# Fitting a minibinder to a Nudix hydrolase domain

A tryptophan on a β-strand, close to a patch of nonpolar side chains, marks this site on a Nudix hydrolase domain-containing protein from Nitrobacteraceae. All structures and effects described here come from computer predictions of the interface, not from measurement.

Target sequence: MTKASKLVAAKGGKVLLVRRRIDGRWMFPGGRKQARETAKDCLKREIREELPKLKLGRLRLWKEVTAKNKRSGRKMSDAIFIAKHAKGRLEIGDKKEIDRAVWQKPYGLSLTPTSRYIRDQLFPRKAD

Starting binder sequence: MKTVDIDENKPKFNYSEVFEALDALAELGGLDSPEDLKKFQEIKQKVKDAQADYLSGKISEDELDKRFRNATVEVYDLFSN

Computed backbone of the complex, before any changes:
Amino acid sequence: MTKASKLVAAKGGKVLLVRRRIDGRWMFPGGRKQARETAKDCLKREIREELPKLKLGRLRLWKEVTAKNKRSGRKMSDAIFIAKHAKGRLEIGDKKEIDRAVWQKPYGLSLTPTSRYIRDQLFPRKAD
Amino acid sequence: MKTVDIDENKPKFNYSEVFEALDALAELGGLDSPEDLKKFQEIKQKVKDAQADYLSGKISEDELDKRFRNATVEVYDLFSN
Repeated sequence: MTKASKLVAAKGGKVLLVRRRIDGRWMFPGGRKQARETAKDCLKREIREELPKLKLGRLRLWKEVTAKNKRSGRKMSDAIFIAKHAKGRLEIGDKKEIDRAVWQKPYGLSLTPTSRYIRDQLFPRKAD
Repeated sequence: MKTVDIDENKPKFNYSEVFEALDALAELGGLDSPEDLKKFQEIKQKVKDAQADYLSGKISEDELDKRFRNATVEVYDLFSN
């Protein structure tokens, strides 16, 4: 099972999303956990690498979710953290994996499965 | 902490899970003022009332889920405006 960490951060009613280079799908920022690091340390490292100008407040683990990778059949486990505050520029540090970072409403987007779950749990539309 | 398998389940709340989402939203939005905390507690009370209505047979499971979902929308609205 592959483990990863994801960040949920908000600013002025918009949430932080990044666009994956390989397929143009949007997701909450994060990445795969390495051996001998915690899920929180993984998230801090990935954010430092991907969005080096972003400043985050306290991180709180909200939920862990699993999903099956459709192509490989491997299970993924995502630890999802809520940031109390987030500010700073959205300059992309490592352009290999992502090519955009935007504060935006999380609707009308092609989201990865885990990020769609997060959107549906925390940011549902009233009429849905 | 409970692990959720999103391949097998559509997003639904049980009673404790809705409070976990509300608390996450309150932290995400930095709801610290006395006015915001009062509104947040009022929203939590709506969730408690919906559960009571469901257990007493006044509303369906689908209506309960809708009320739980609407509560998350209300908390998000506190910091999205």

The 81-residue binder pairs its first strand with target Glu64 and Thr66. Its first helix covers target Trp62, Ile82 and Phe123, and its third follows the target's tail around Pro124. All mutations are in the binder, and each candidate is compared with the current lead, initially the starting design.

1. Pro11Glu replaces a loop proline resting on target Tyr117 and Asp120. Predicted binding is essentially unchanged, and the mutation is not kept. The glutamate finds no steady partner, suggesting that the proline's contacts contribute little.

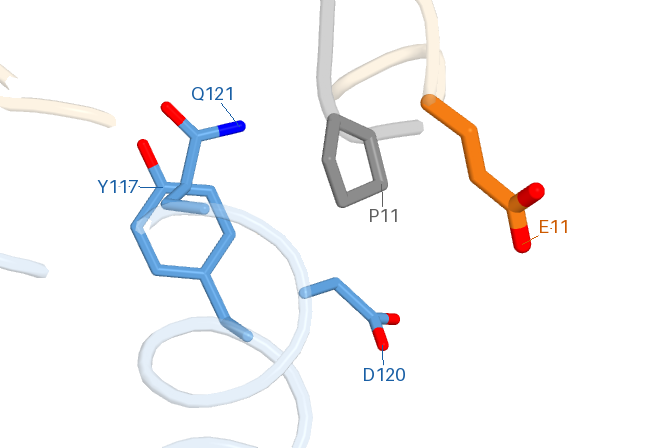
Pro11Glu, with the old side chain gray, the new one orange, and target Tyr117, Asp120 and Gln121 blue. Throughout, dashed lines are the polar contacts of just the one model drawn; the description keeps to bonds found in a majority of the models.

2. Val4Phe alters a strand residue lying against target Lys63 and Tyr117, while Ala24Trp alters a helix residue facing target Trp62 and Ile82. The candidate ranks far lower. No reliable binding arrangement emerges, perhaps because one or both rings overcrowd the interface.

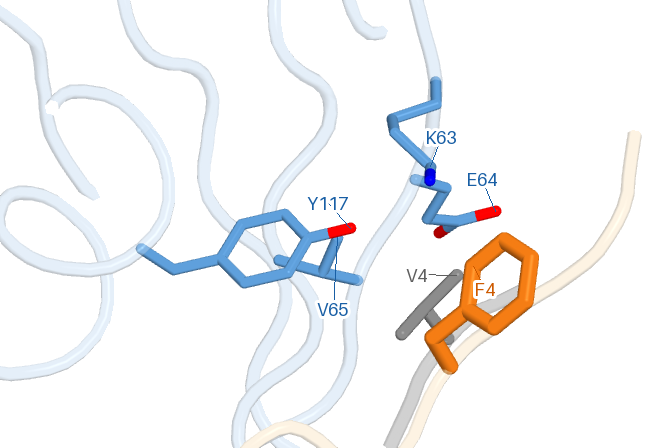
Val4Phe beside target Lys63, Glu64, Val65 and Tyr117.

3. Asp7Gly changes a loop residue touching target Ala67 and Lys68, and Ala21Pro a helix residue grazing target Trp62, Gln121 and Leu122. Predicted binding is greatly reduced. The binder cannot be placed with confidence. Proline may disrupt the helix, though glycine could also loosen the loop.

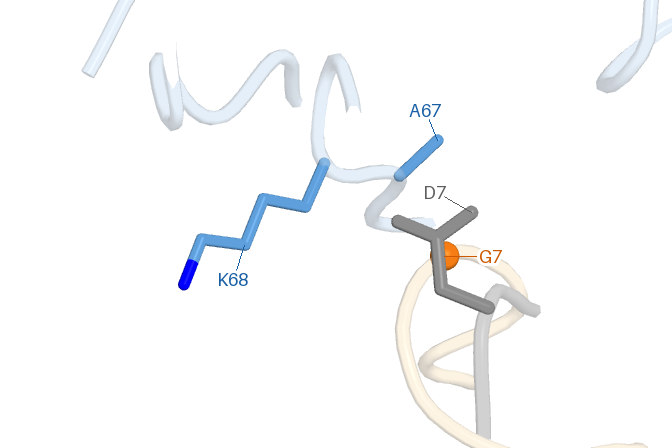
Asp7Gly with target Ala67 and Lys68.

4. Leu25Glu and Arg69Lys replace helix residues that meet target Leu122 and Phe123, and target Pro124, respectively. This is a much poorer predicted binder, with no well-defined complex. Burying a charge among nonpolar groups is the likelier cause, but neither mutation is isolated.

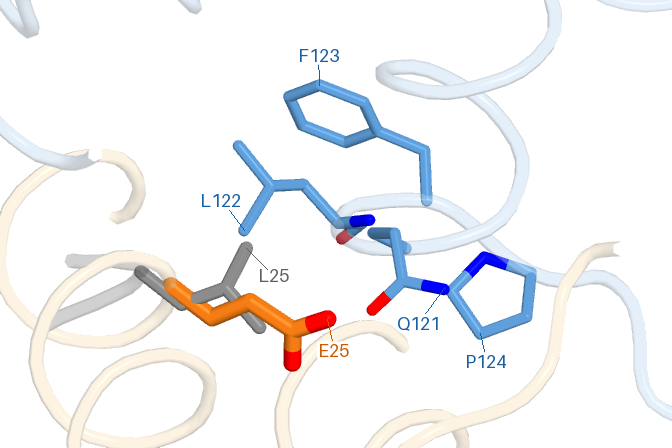
Leu25Glu near target Gln121, Leu122, Phe123 and Pro124.

5. Lys2Met changes a loop residue brushing target Lys63 and Glu64, and Ala24Leu the alanine against target Trp62 and Ile82. The pair is predicted to diminish binding sharply. Met2 stays peripheral, whereas Leu24 trades target Ile82 for Arg60, and binder Val4 loses its backbone hydrogen bond to target Glu64. The leucine may wedge the surfaces apart.

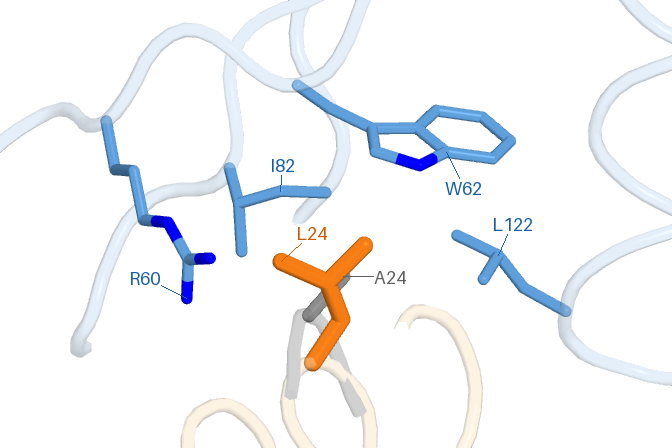
Ala24Leu among target Arg60, Trp62, Ile82 and Leu122.

6. Lys12Gln neutralizes a loop residue that only skims target Gln121. The candidate ranks about level and is set aside. Glutamine makes no lasting contact, consistent with a position at the margin of the interface.

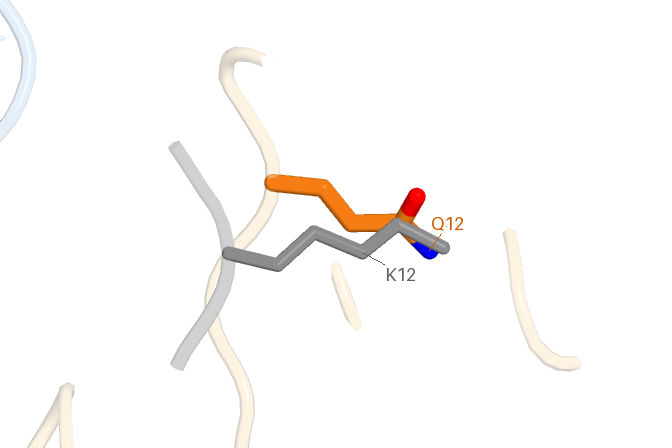
Lys12Gln, with no target residue near enough to draw.

7. Arg69Glu reverses the charge of a third-helix residue leaning on target Pro124. Predicted binding is reduced. Glutamate still touches that proline, so the cost may lie in its shorter reach or its charge near target Asp128.

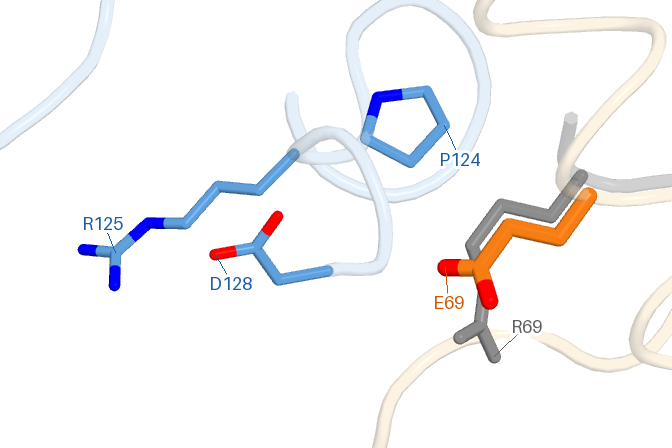
Arg69Glu alongside target Pro124, Arg125 and Asp128.

8. Ala24Ser adds a hydroxyl opposite target Trp62 and Ile82, and Leu28Glu replaces a leucine nestled among target Val8, Ala9, Ala10, Ile82 and Phe123. The candidate ranks far lower, and its placement is uncertain. Both mutations plausibly put polar groups where they must shed water without compensation.

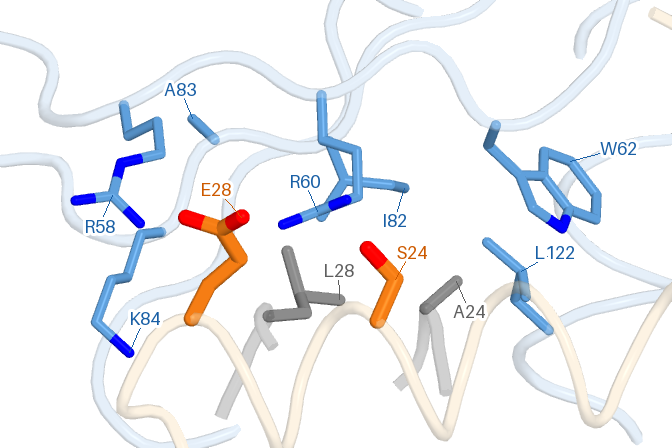
Leu28Glu and Ala24Ser overlaid on the earlier design's pose, near target Arg60, Trp62, Ile82 and Leu122.

9. Glu17Asp shortens a first-helix side chain that has no steady target partner. It is predicted to boost binding, and this candidate becomes the current lead. Asp17 forms a salt bridge with target Lys63, and binder Asn70 gains contact with target Ala127. The shorter, less flexible acid probably holds its charge in a better position.

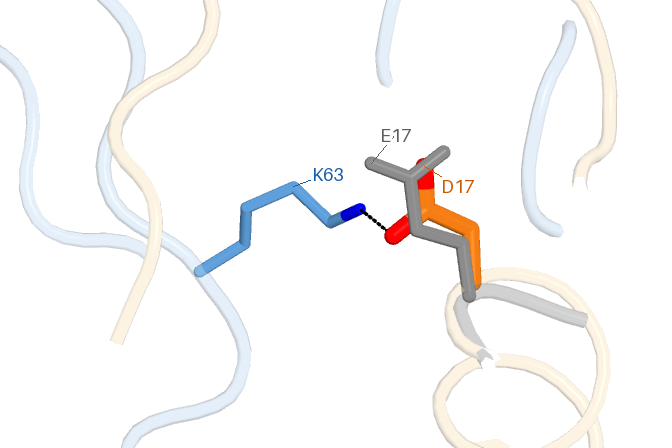
Glu17Asp with target Lys63.

10. Glu27Trp replaces a first-helix acid that forms a salt bridge with target Arg60 and touches Lys84; Arg69Tyr replaces the arginine against target Pro124 and Ala127. Predicted binding is greatly reduced. Trp27 spreads across target Arg58, Arg60 and Ile82 through Lys84, and Tyr69 hydrogen-bonds to the backbone of target Arg125. However, binder Ala24 loses target Ile82 and binder Leu28 loses target Ala10, suggesting that the added bulk disturbs central packing.

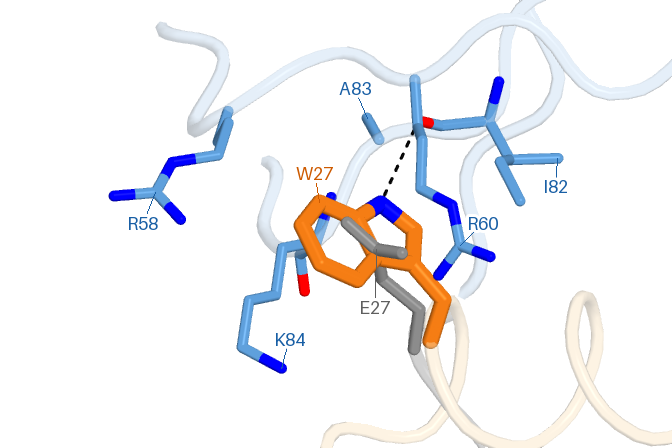
Glu27Trp beside target Arg58, Arg60, Ile82, Ala83 and Lys84.

11. Arg69Gln puts a neutral amide in place of the arginine touching target Pro124 and Ala127. The result is a poorer predicted binder. Glutamine keeps Pro124 and bonds to the backbone of target Arg125, but misses Ala127. As with glutamate, arginine's length or positive charge may be what is lacking.

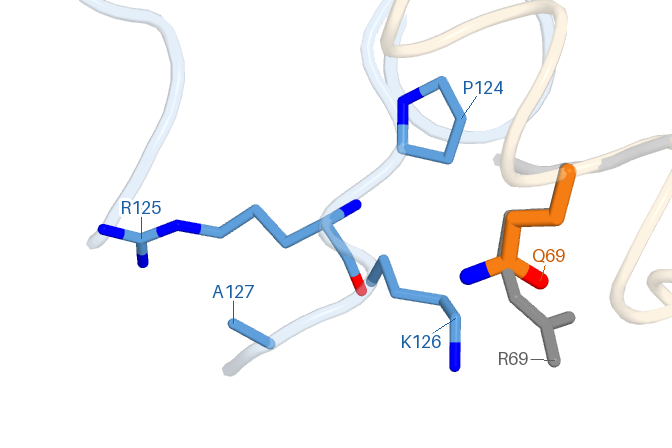
Arg69Gln along target Pro124, Arg125, Lys126 and Ala127.

12. Glu27Val replaces the acid contacting target Arg60 and Lys84. Predicted binding is about unchanged, and the current lead stays. Valine touches both residues and target Ile82, so nonpolar packing may offset the lost salt bridge.

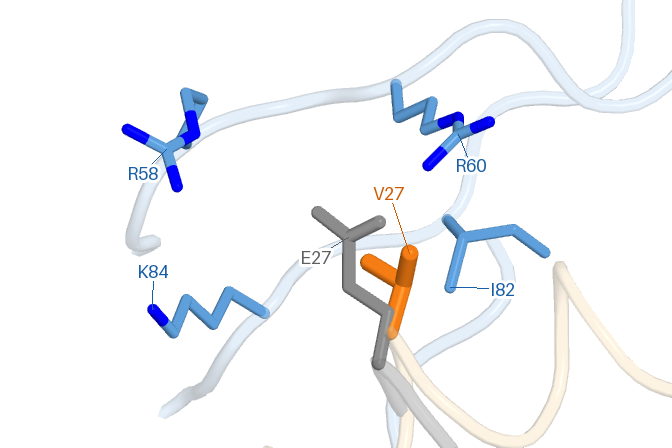
Glu27Val with target Arg58, Arg60, Ile82 and Lys84.

13. Glu27Val, beside target Arg60 and Lys84, is combined with Phe79Leu, at a third-helix residue whose backbone hydrogen-bonds to target Gly13. The candidate ranks lower. Val27 packs as before, while Leu79 merely grazes target Gly12 and Gly13. Since Glu27Val alone is neutral, the loss points to Phe79Leu; the ring may help position the backbone.

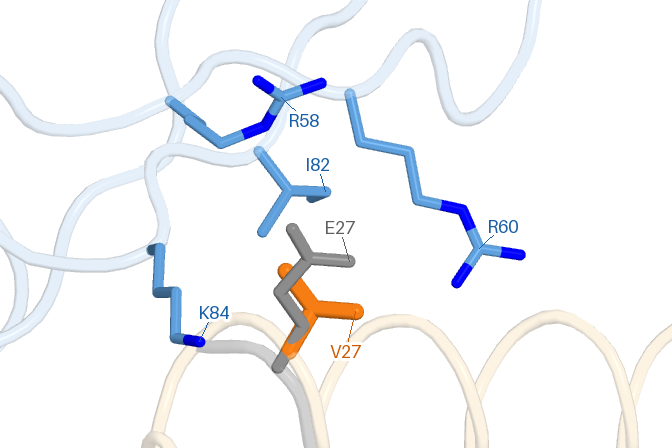
Glu27Val in this candidate, near target Arg58, Arg60, Ile82 and Lys84.

14. Val73Ala trims a third-helix contact with target Pro124 and Lys126. Tyr76Ala removes a ring that lies against target Gly13 and Phe123 and hydrogen-bonds to the Gly13 backbone. Together they are predicted to diminish binding greatly. Ala73 retains only Lys126, Ala76 has no steady contact, and binder Leu28 loses target Ala10 and Phe123, suggesting that the damage spreads to the first helix.

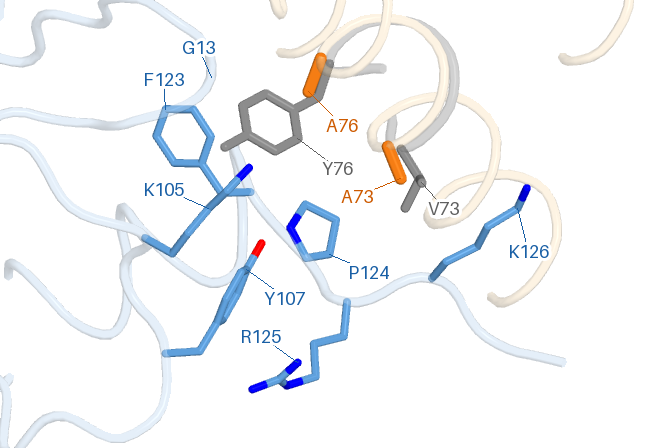
Tyr76Ala and Val73Ala with target Gly13, Phe123, Pro124 and Lys126.

15. Val75Gln changes a third-helix residue with no consistent target contact. The candidate ranks far lower. Glutamine has no steady partner either, and the contacts do not explain the loss. The binder's own core may be disturbed.

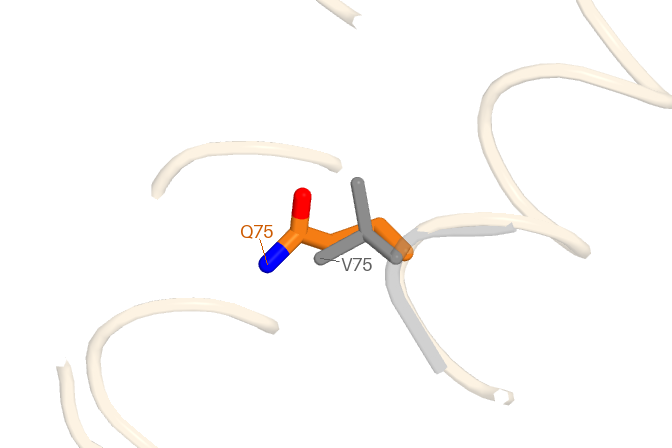
Val75Gln, with no target residue within drawing distance.

16. Ala24Ile enlarges the side chain facing target Trp62 and Ile82. This is a much poorer predicted binder. Isoleucine keeps both contacts and adds target Leu122, but binder Leu28 loses target Val8. Limited room is the likely reason, which also fits the candidates carrying leucine or tryptophan here.

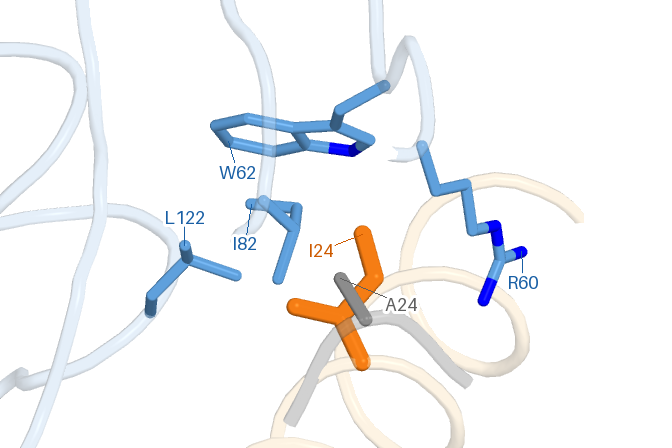
Ala24Ile among target Arg60, Trp62, Ile82 and Leu122.

17. Glu27Val, at the contact with target Arg60 and Lys84, accompanies Thr72Val, at a third-helix contact with target Leu122 and Pro124. Predicted binding is improved, and both mutations enter the current lead. Val27 adds target Ile82, while Val72 keeps the threonine's partners. Because Glu27Val alone is neutral, the gain appears to need Thr72Val, whose swap of hydroxyl for methyl probably suits these nonpolar neighbors.

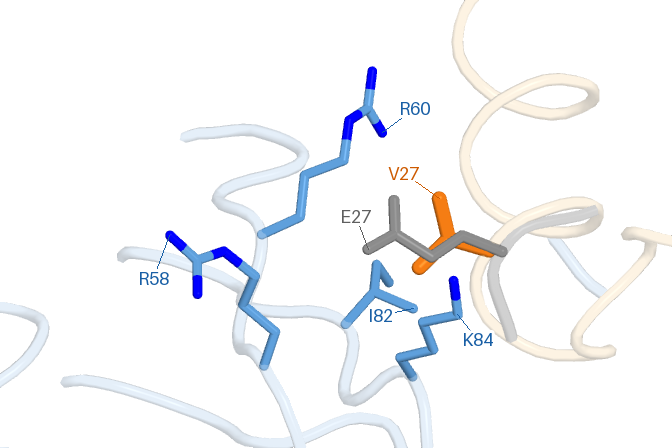
Glu27Val beside target Arg58, Arg60, Ile82 and Lys84.

18. Val73Trp places a large ring where valine meets target Pro124 and Lys126. The candidate ranks lower. Tryptophan hydrogen-bonds to the Pro124 backbone and lies along target Arg125 and Lys126, but binder Leu25 loses target Phe123 and binder Val72 loses target Leu122. The ring may lift its neighbors off the nonpolar patch.

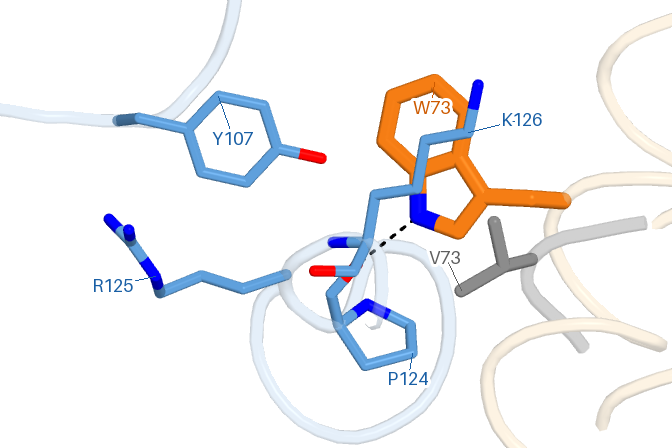
Val73Trp with target Tyr107, Pro124, Arg125 and Lys126.

19. Val73Ala shortens the same valine against target Pro124 and Lys126. Predicted binding is essentially unchanged, and valine stays. Alanine gives up Pro124, while binder Asp77 gains a salt bridge with Lys126, perhaps in compensation. This tolerance implicates Tyr76Ala in candidate 14, although the current lead has changed since then.

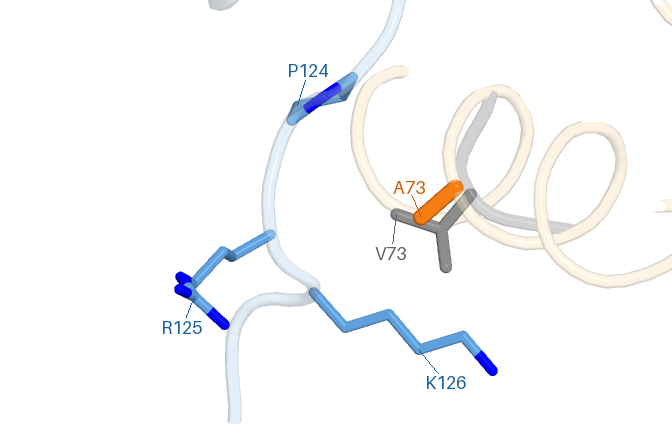
Val73Ala near target Pro124, Arg125 and Lys126.

The best design overall is candidate 17, carrying Glu17Asp, Glu27Val and Thr72Val. It ranks far higher than the starting design, and its interface is predicted with confidence.

Final binder sequence: MKTVDIDENKPKFNYSDVFEALDALAVLGGLDSPEDLKKFQEIKQKVKDAQADYLSGKISEDELDKRFRNAVVEVYDLFSN

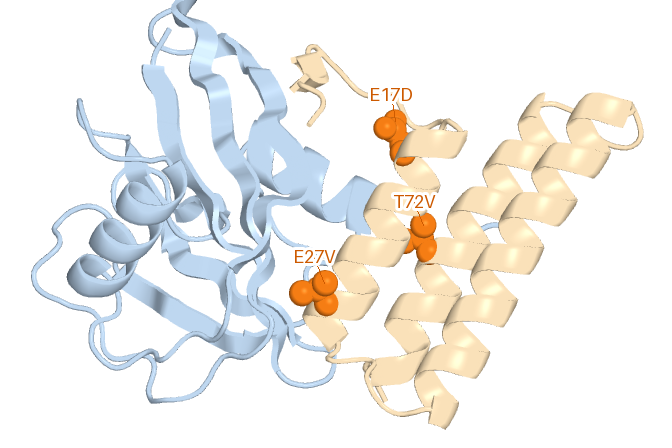
The final complex, with the target pale blue, the binder pale orange, and side chains that differ from the start as orange spheres.

The predictions favor a closely fitted nonpolar center: a small Ala24 against target Trp62 and Ile82, Leu25 on target Leu122 and Phe123, Leu28 among target Val8, Ala10, Ile82 and Phe123, and Val72 on target Leu122 and Pro124. Binder Tyr76 supplies a ring and a hydrogen bond at target Gly13, while binder Val4 and Ile6 maintain the strand pairing. Support for the leucines, the tyrosine and Val4 comes from contacts and paired mutations only, and Ile6 is untested.

Around that center, the predictions favor a short acid at binder position 17 for target Lys63, arginine at 69 along the target's tail, and retention of binder Val75 and Phe79. Binder position 27 accepts glutamate or valine, and 73 valine or alanine. They disfavor bulk at 24, tryptophan at 73, glutamine at 75 and, less certainly, acids at 25 or 28. Extra contacts appear to offer little when they come at the expense of the central packing.